# Fitting a nanobody to a four-helix bundle

The binder covers a mostly helical face of a four-helix bundle protein from Bacteria candidate phyla. Leucines lie among charged side chains on this surface, with the target's N-terminal loop alongside.

Target: MAIRPYSLGDRGVNSELRIYRLAVDIGELSWEEVQGWENFAKWTIGKQLVESADGISATMMEGYYRNQPGDKRKFFQYALSSAKETELWCWKAQNRKIMSPEKYSTIKDLINDLLPQLVNFIKSIH

Starting nanobody: QVQLQESGGGLVQAGGSLRLSCAASGRTSSIKQMGWFRQAPGKEREFVATIQRSSGYTYYTDSVKGRFTISRDNAKNTVYLQMNSLKPDDTAVYYCAASNELVVFYPTPDDFDYWGQGTQVTVSS

This is the structural model for those sequences.
């Protein structure tokens, strides 16, 4: 059986797994997009975009393994902030004609799918 | 509350082409993504292609890239799979699938909420 790169493997599927899958997809799409940019854009706005996009899933992973609800909530709040920052960098990249409107729409749709689910998940942490 | 109906399957010689259609009906406004899976005898159901309803973004399994094209007609709530350069290994039951959520990389059957009944594609040598 092939190992799937986005599977946690040990918890079954639930709402936090879906938000994690969305976050990972956002990161991978951002990585693929930035790889095609010319070097100045890649090393400036591209670096910021990849860091914030990958930061969504990375901070979710950290929060997932926290035992204390306050800590867990804080890390998922960081993920929420990273998702909003990712949208900002994508919007700037589109305005600067580095990212196509179609790619921007693709990533934005994923962020818009993620944000309300992430907010609801944070509210459920007690 | 979503029904998916596939059509267009059949028997074709290797190198030939087929076009599958999948019409969605019912409460389709929540659908964000549609796609195709296939299942050969004795094998697990495997991902073929997806298309996002709003953005039009497409994603394909490696074995069909360059040969298969997924497309959509949102006004008709229909997706299509144009299959060119067919090989005997493409022989399978092809299933249409739809989801209320987006997934991009490595889709699995568990990522999809609604399924069609399947249409047989047989590629003879």
């Amino acid at each position: 059986m092939a190992i799937r790169p986005y599977s946690l493997g040990d918890r079954g599927v639930n709402s936090e797994l879906r938000i994690y899958r969305l976050a990972v997809d956002i990161g991978e799409l951002s990585w693929e997009e930035v790889q095609g940019w010319e070097n100045f854009a890649k090393w400036t706005i591209g670096k910021q975009l990849v860091e914030s996009a990958d930061g969504i899933s990375a901070t979710m992973m950290e929060g997932y393994y926290r035992n204390q609800p306050g800590d867990k909530r804080k890390f998922f709040q960081y993920a929420l902030s990273s998702a909003k920052e990712t949208e900002l960098w994508c919007w700037k990249a589109q305005n600067r004609k580095i990212m196509s409107p179609e790619k921007y729409s693709t990533i934005k749709d994923l962020i818009n799918d993620l944000l309300p689910q992430l907010v609801n998940f944070i509210k459920s942490i007690h | 509350q979503v029904q998916l109906q596939e059509s267009g399957g059949g028997l074709v010689q290797a190198g030939g082409s087929l076009r599958l259609s999948c019409a969605a009906s019912g409460r389709t406004s929540s659908i964000k993504q549609m796609g195709w899976f296939r299942q050969a005898p004795g094998k697990e159901r495997e991902f073929v292609a997806t298309i996002q309803r709003s953005s039009g973004y497409t994603y394909y399994t490696d074995s069909v890239k360059g040969r298969f094209t997924i497309s959509r007609d949102n006004a008709k709530n229909t997706v299509y799979l144009q299959m060119n350069s067919l090989k005997p290994d493409d022989t399978a039951v092809y299933y249409c699938a739809a989801s209320n959520e987006l997934v991009v990389f490595y889709p699995t059957p568990d990522d999809f909420d609604y399924w069609g009944q399947g249409t047989q594609v047989t590629v003879s040598s």

Numbering is sequential along each chain, not by an antibody scheme. Each step edits the incumbent, the best binder so far, and is compared with it. All structures and outcomes here are computed predictions, untested by experiment.

## Step 1

The edits are Y57->R in CDR2 and Y106->M in CDR3. Binder Y57 rests against target L29 and T106, and binder Y106 against target P5.

The variant ranks far lower, with no reliable binding pose. Losing two aromatic rings may remove needed packing, though their effects cannot be separated.

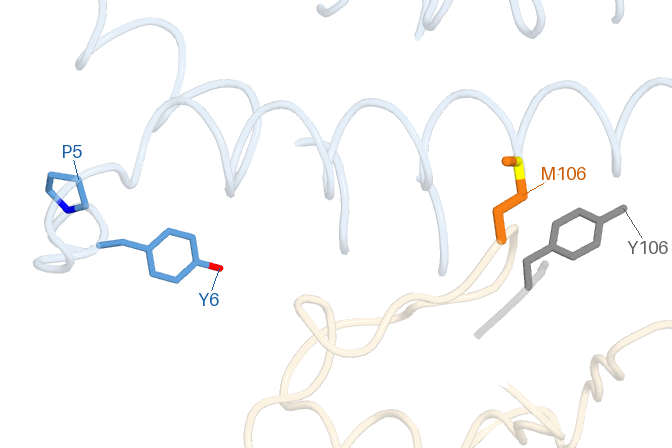
Y106->M near target P5 and Y6, with the old side chain gray, the new one orange and target residues blue. Only one of the repeated predictions is pictured each time, with dashes for its possible hydrogen bonds; the text follows the consensus of the predictions, so the two can differ.

## Step 2

F105->Y comes with D111->L, both in CDR3. Binder F105 lies across target D25, E28, L29 and E32, and its backbone hydrogen-bonds to R21 and D25. Binder D111 forms a salt bridge with target R21.

A much weaker binder is expected, and its placement is uncertain. Leucine cannot keep the salt bridge, and the added hydroxyl may also fit poorly.

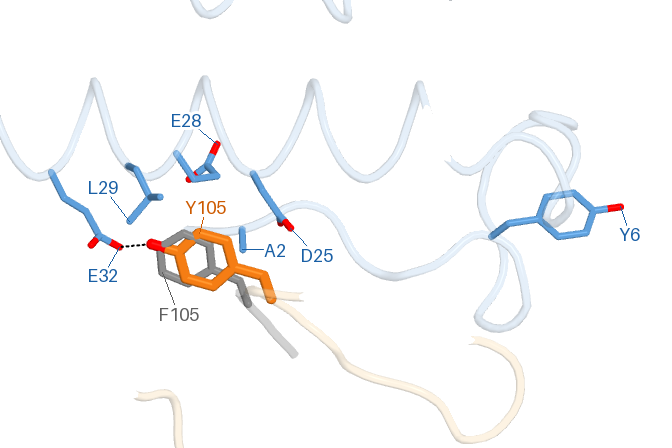
F105->Y near target D25, E28, L29 and E32.

## Step 3

F105->Y returns with D111->S, again changing the ring over target L29 and the partner of target R21.

This also ranks far lower, without a dependable pose. Serine is polar but uncharged, so the lost bridge and the new tyrosine both remain suspects.

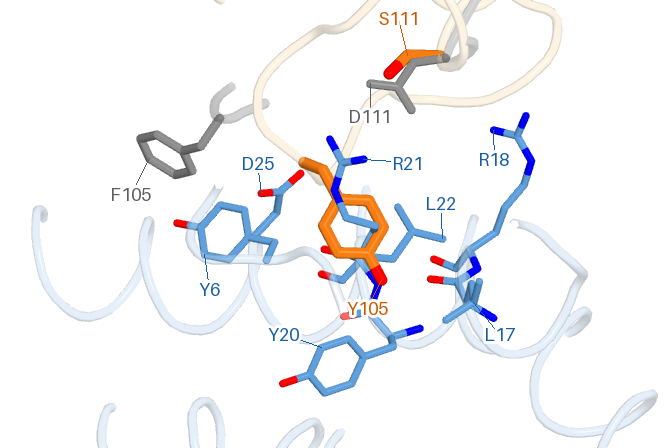
F105->Y and D111->S laid onto the incumbent's pose, near target R18, R21 and D25.

## Step 4

S55->Q changes a CDR2 residue tucked against target S105 and T106. P107->F changes a CDR3 proline that only grazes target R21.

The ranking falls steeply, and no clear pose emerges. Glutamine may crowd a tight spot, or removing proline may loosen the loop.

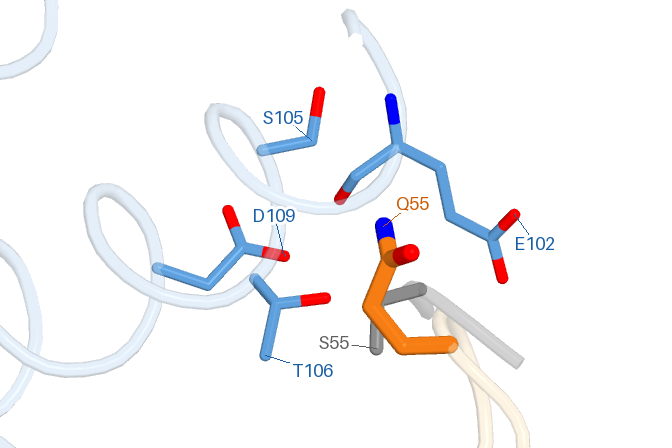
S55->Q near target S105, T106 and D109.

## Step 5

S54->N in CDR2 accompanies V103->F in CDR3. The serine just reaches target D109, and the valine brushes target R21 and D25.

The pair is expected to give a stronger binder and becomes the incumbent. Binder N54 hydrogen-bonds to target D109, and binder F103 packs against target R21, a plausible match of aromatic ring and arginine. Together they seem to outweigh a lost backbone bond from binder L102 to target D113.

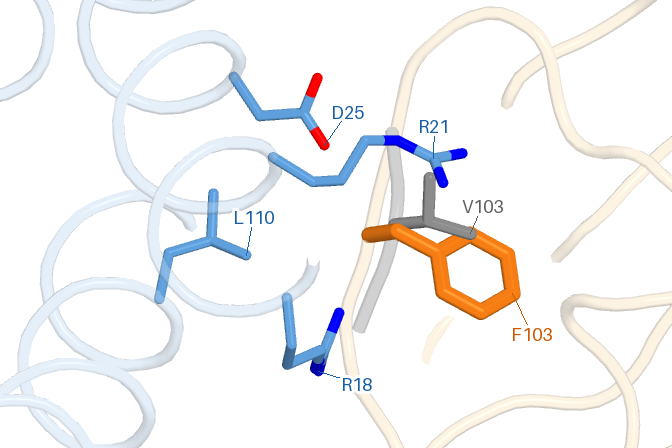
V103->F near target R18, R21 and D25.

## Step 6

Next come S55->D and E101->Q. Binder S55 now hydrogen-bonds to target T106 as well as packing there. Binder E101, in CDR3, forms a salt bridge with target R18 but sits near the like-charged D113.

The design ranks far lower and has no trustworthy pose. Aspartate may suit the snug serine site poorly, while glutamine gives up the charge facing target R18.

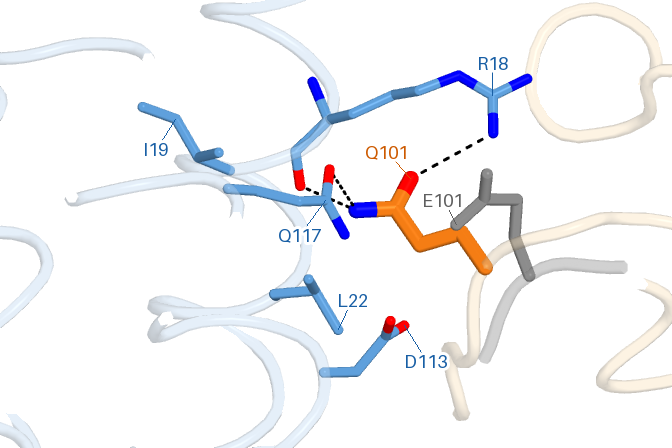
E101->Q near target R18 and D113.

## Step 7

E101->L replaces the same partner of target R18. V104->L enlarges a CDR3 residue nestled among target D25, L29 and L110.

Much weaker binding is predicted, with the pose unresolved. A hydrocarbon probably suits the charged surroundings of binder position 101 badly, and leucine may overfill the valine's space.

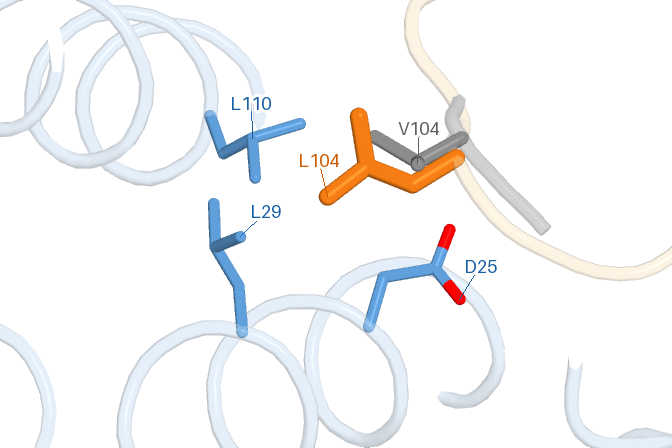
V104->L near target D25, L29 and L110.

## Step 8

Q52->L alters a CDR2 residue in slight contact with target T106. L102->Y alters a CDR3 residue that packs against target D109 and L110 and makes a backbone hydrogen bond to R18.

The variant ranks higher, and both edits carry forward. Binder Y102 loses that bond but extends its packing to target D113, while binder L52 only skims target T106 and L110. Binder Y57 gains a hydrogen bond to target E32. Broader coverage and this new bond may explain the gain.

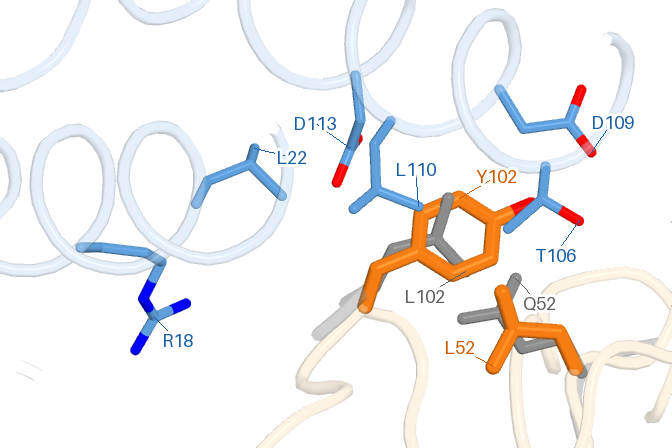
L102->Y and Q52->L near target T106, D109, L110 and D113.

## Step 9

Y57->T is paired with Y102->K. Binder Y57 covers target L29, K103 and T106, bonding to E32 and, through backbone, E102. Binder Y102 spans target D109, L110 and D113.

Expect a far weaker binder, with no convincing pose. Lysine's charge looks suited to the aspartates, but it may not make up for two lost rings.

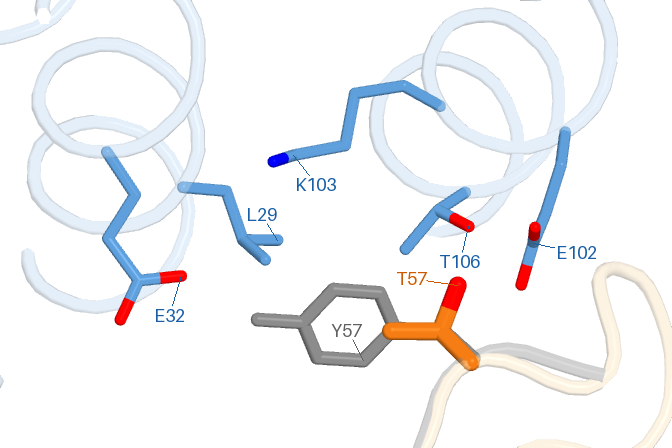
Y57->T laid onto the incumbent's pose, near target L29, E32, K103 and T106.

## Step 10

The edits are E101->R and Y102->D. Binder E101 now lies near target D113 without bridging to R18, and binder Y102 covers target D109, L110 and D113.

This ranks far lower. Binder R101 approaches target R18, and binder D102 approaches target D113 while packing only against L110. Binder K32 loses its salt bridge to target D113, and other packing weakens. Repulsion between like charges probably contributes.

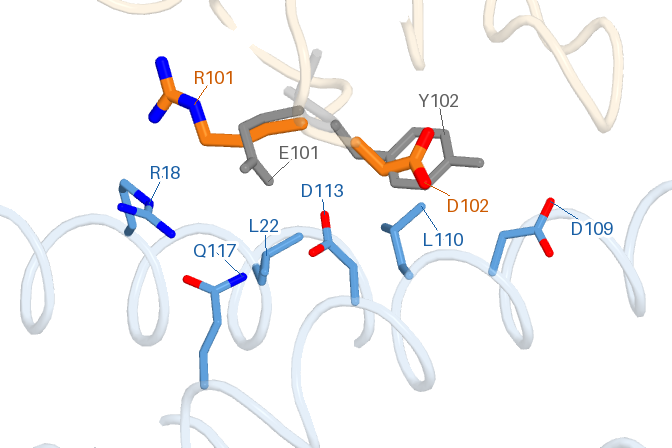
Y102->D and E101->R near target R18, L110 and D113.

## Step 11

Q33->V changes a CDR1 residue with no persistent target contact. E101->D shortens the acid near target D113.

The result is expected to be a stronger binder and takes over as incumbent. Binder D101 bridges to target R18 and avoids D113, while binder V33 still makes no steady contact. Binder V104 regains packing against target L29, though some contacts go, including binder K32's bridge to target D113. Better charge placement is the likely reason, but an indirect effect of V33 remains possible.

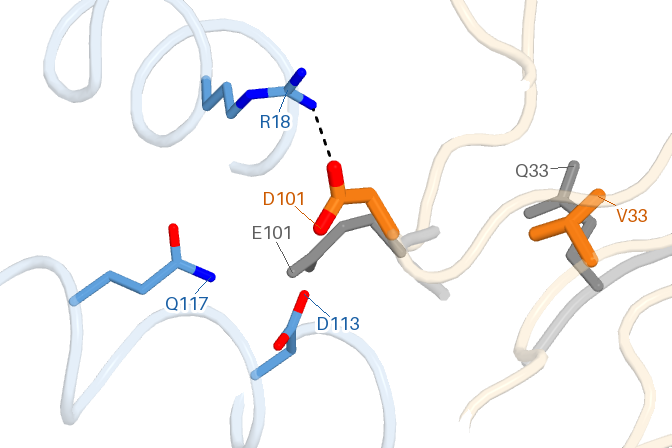
E101->D and Q33->V, with target R18, D113 and Q117.

## Step 12

F103->Y and F105->W enlarge two rings. Binder F103 rests on target R21, and binder F105 on target D25, E28 and L29.

The design ranks much lower. Binder Y103 keeps its packing and adds a hydrogen bond to target R18, but binder W105 packs only against target E28, and its backbone bond shifts from R21 to D25. Tryptophan may be too bulky to settle over target L29.

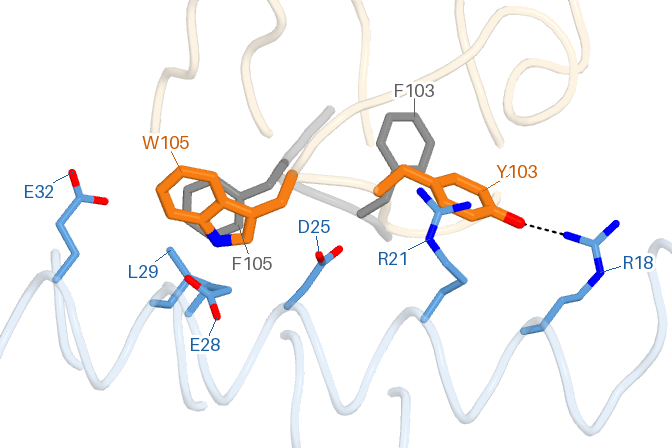
F105->W and F103->Y near target R18, R21, E28 and L29.

## Step 13

Y102->H comes with F103->N, changing the binder's rings over target D109, L110 and D113 and against target R21.

A weaker binder is expected. Binder H102 keeps the packing and adds hydrogen bonds to target D113, but binder N103 merely grazes target D25. Lost packing against target R21 may be the cost, along with binder D101 nearing target D113.

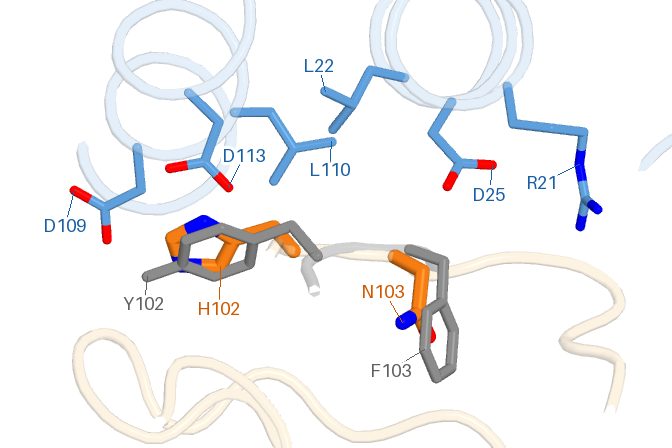
Y102->H and F103->N near target R21, D109, L110 and D113.

## Step 14

Y57->N and Y102->F replace the tyrosine that covers target L29, K103 and T106 and bonds to E32, and the one spanning target D109, L110 and D113.

The variant ranks far lower. Binder F102 preserves its packing and gains a backbone bond to target D113, whereas binder N57 offers only a hydrogen bond to target T106. The missing ring at binder position 57 is the likelier cause.

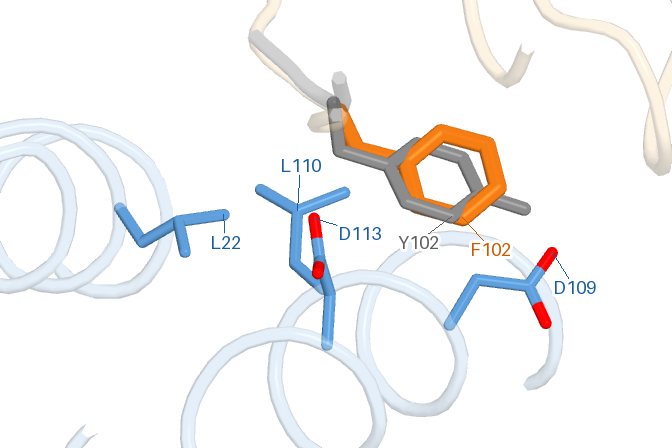
Y102->F near target D109, L110 and D113.

## Step 15

N54->E changes the hydrogen-bond partner of target D109, and F103->N again changes the ring against target R21.

This pair ranks lower. Binder E54 scarcely reaches target D109, and binder N103 scarcely reaches target D25. Binder F105 also loses its backbone bond to target R21. Glutamate is a poor partner for aspartate, so both edits plausibly contribute.

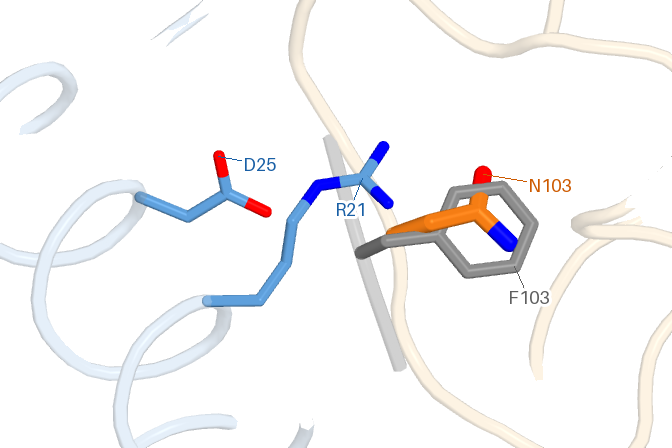
F103->N near target R21 and D25.

## Step 16

N54->V and Y57->F alter the binder side chains that hydrogen-bond to target D109 and E32, respectively.

The design is expected to be a weaker binder. Binder F57 still covers target L29, K103 and T106, but both hydrogen bonds vanish. Packing alone seems insufficient beside these acids.

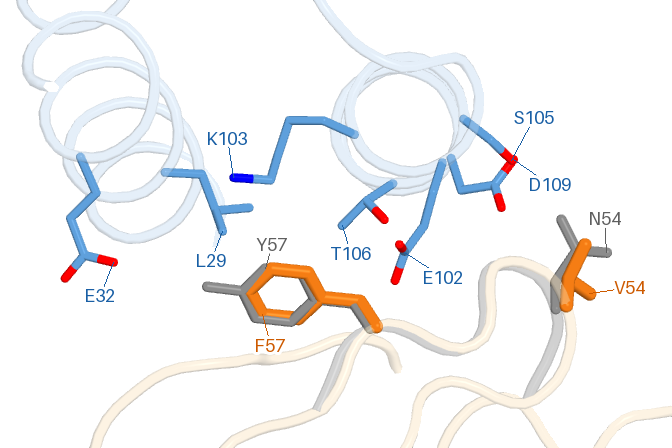
Y57->F and N54->V near target L29, E32, T106 and D109.

## What this target wants

The best design is the incumbent from step 11, which ranks far higher than the start and has a confidently predicted interface. It carries Q33->V, Q52->L, S54->N, E101->D, L102->Y and V103->F.

Final nanobody: QVQLQESGGGLVQAGGSLRLSCAASGRTSSIKVMGWFRQAPGKEREFVATILRNSGYTYYTDSVKGRFTISRDNAKNTVYLQMNSLKPDDTAVYYCAASNDYFVFYPTPDDFDYWGQGTQVTVSS

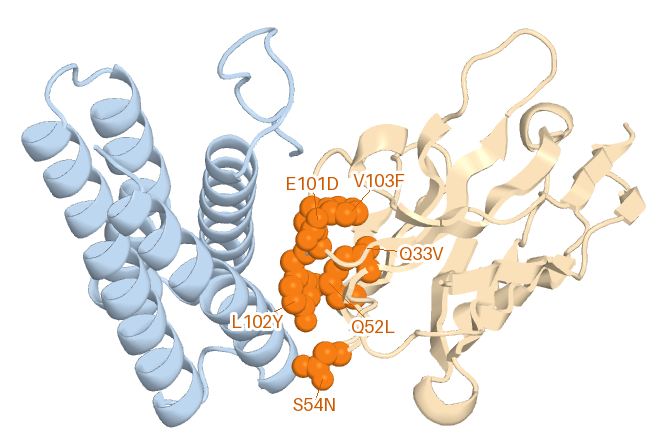
The final complex, with the target pale blue, the binder pale orange and side chains that differ from the start as orange spheres.

Because edits come in pairs, preferences at single positions are inferences. In CDR2, the predictions favor a hydrogen-bond donor at binder position 54 for target D109, a small serine at 55 against target S105 and T106, and tyrosine at 57 to cover target L29 and bond to E32.

In CDR3, they favor a short acid at binder position 101 for target R18 and an acid at 111 for target R21. Between them, binder position 102 suits a ring over target D109, L110 and D113, and binder F103 suits target R21. Binder V104 and F105 pack against target L29 while their backbone bonds to target D25 and R21, and binder Y106 covers the target's N-terminal loop.

The predictions disfavor placing like charges together, neutralizing the acids that face arginines, enlarging binder positions 55, 104 and 105, and trading well-packed rings for small or charged side chains, even when new hydrogen bonds appear.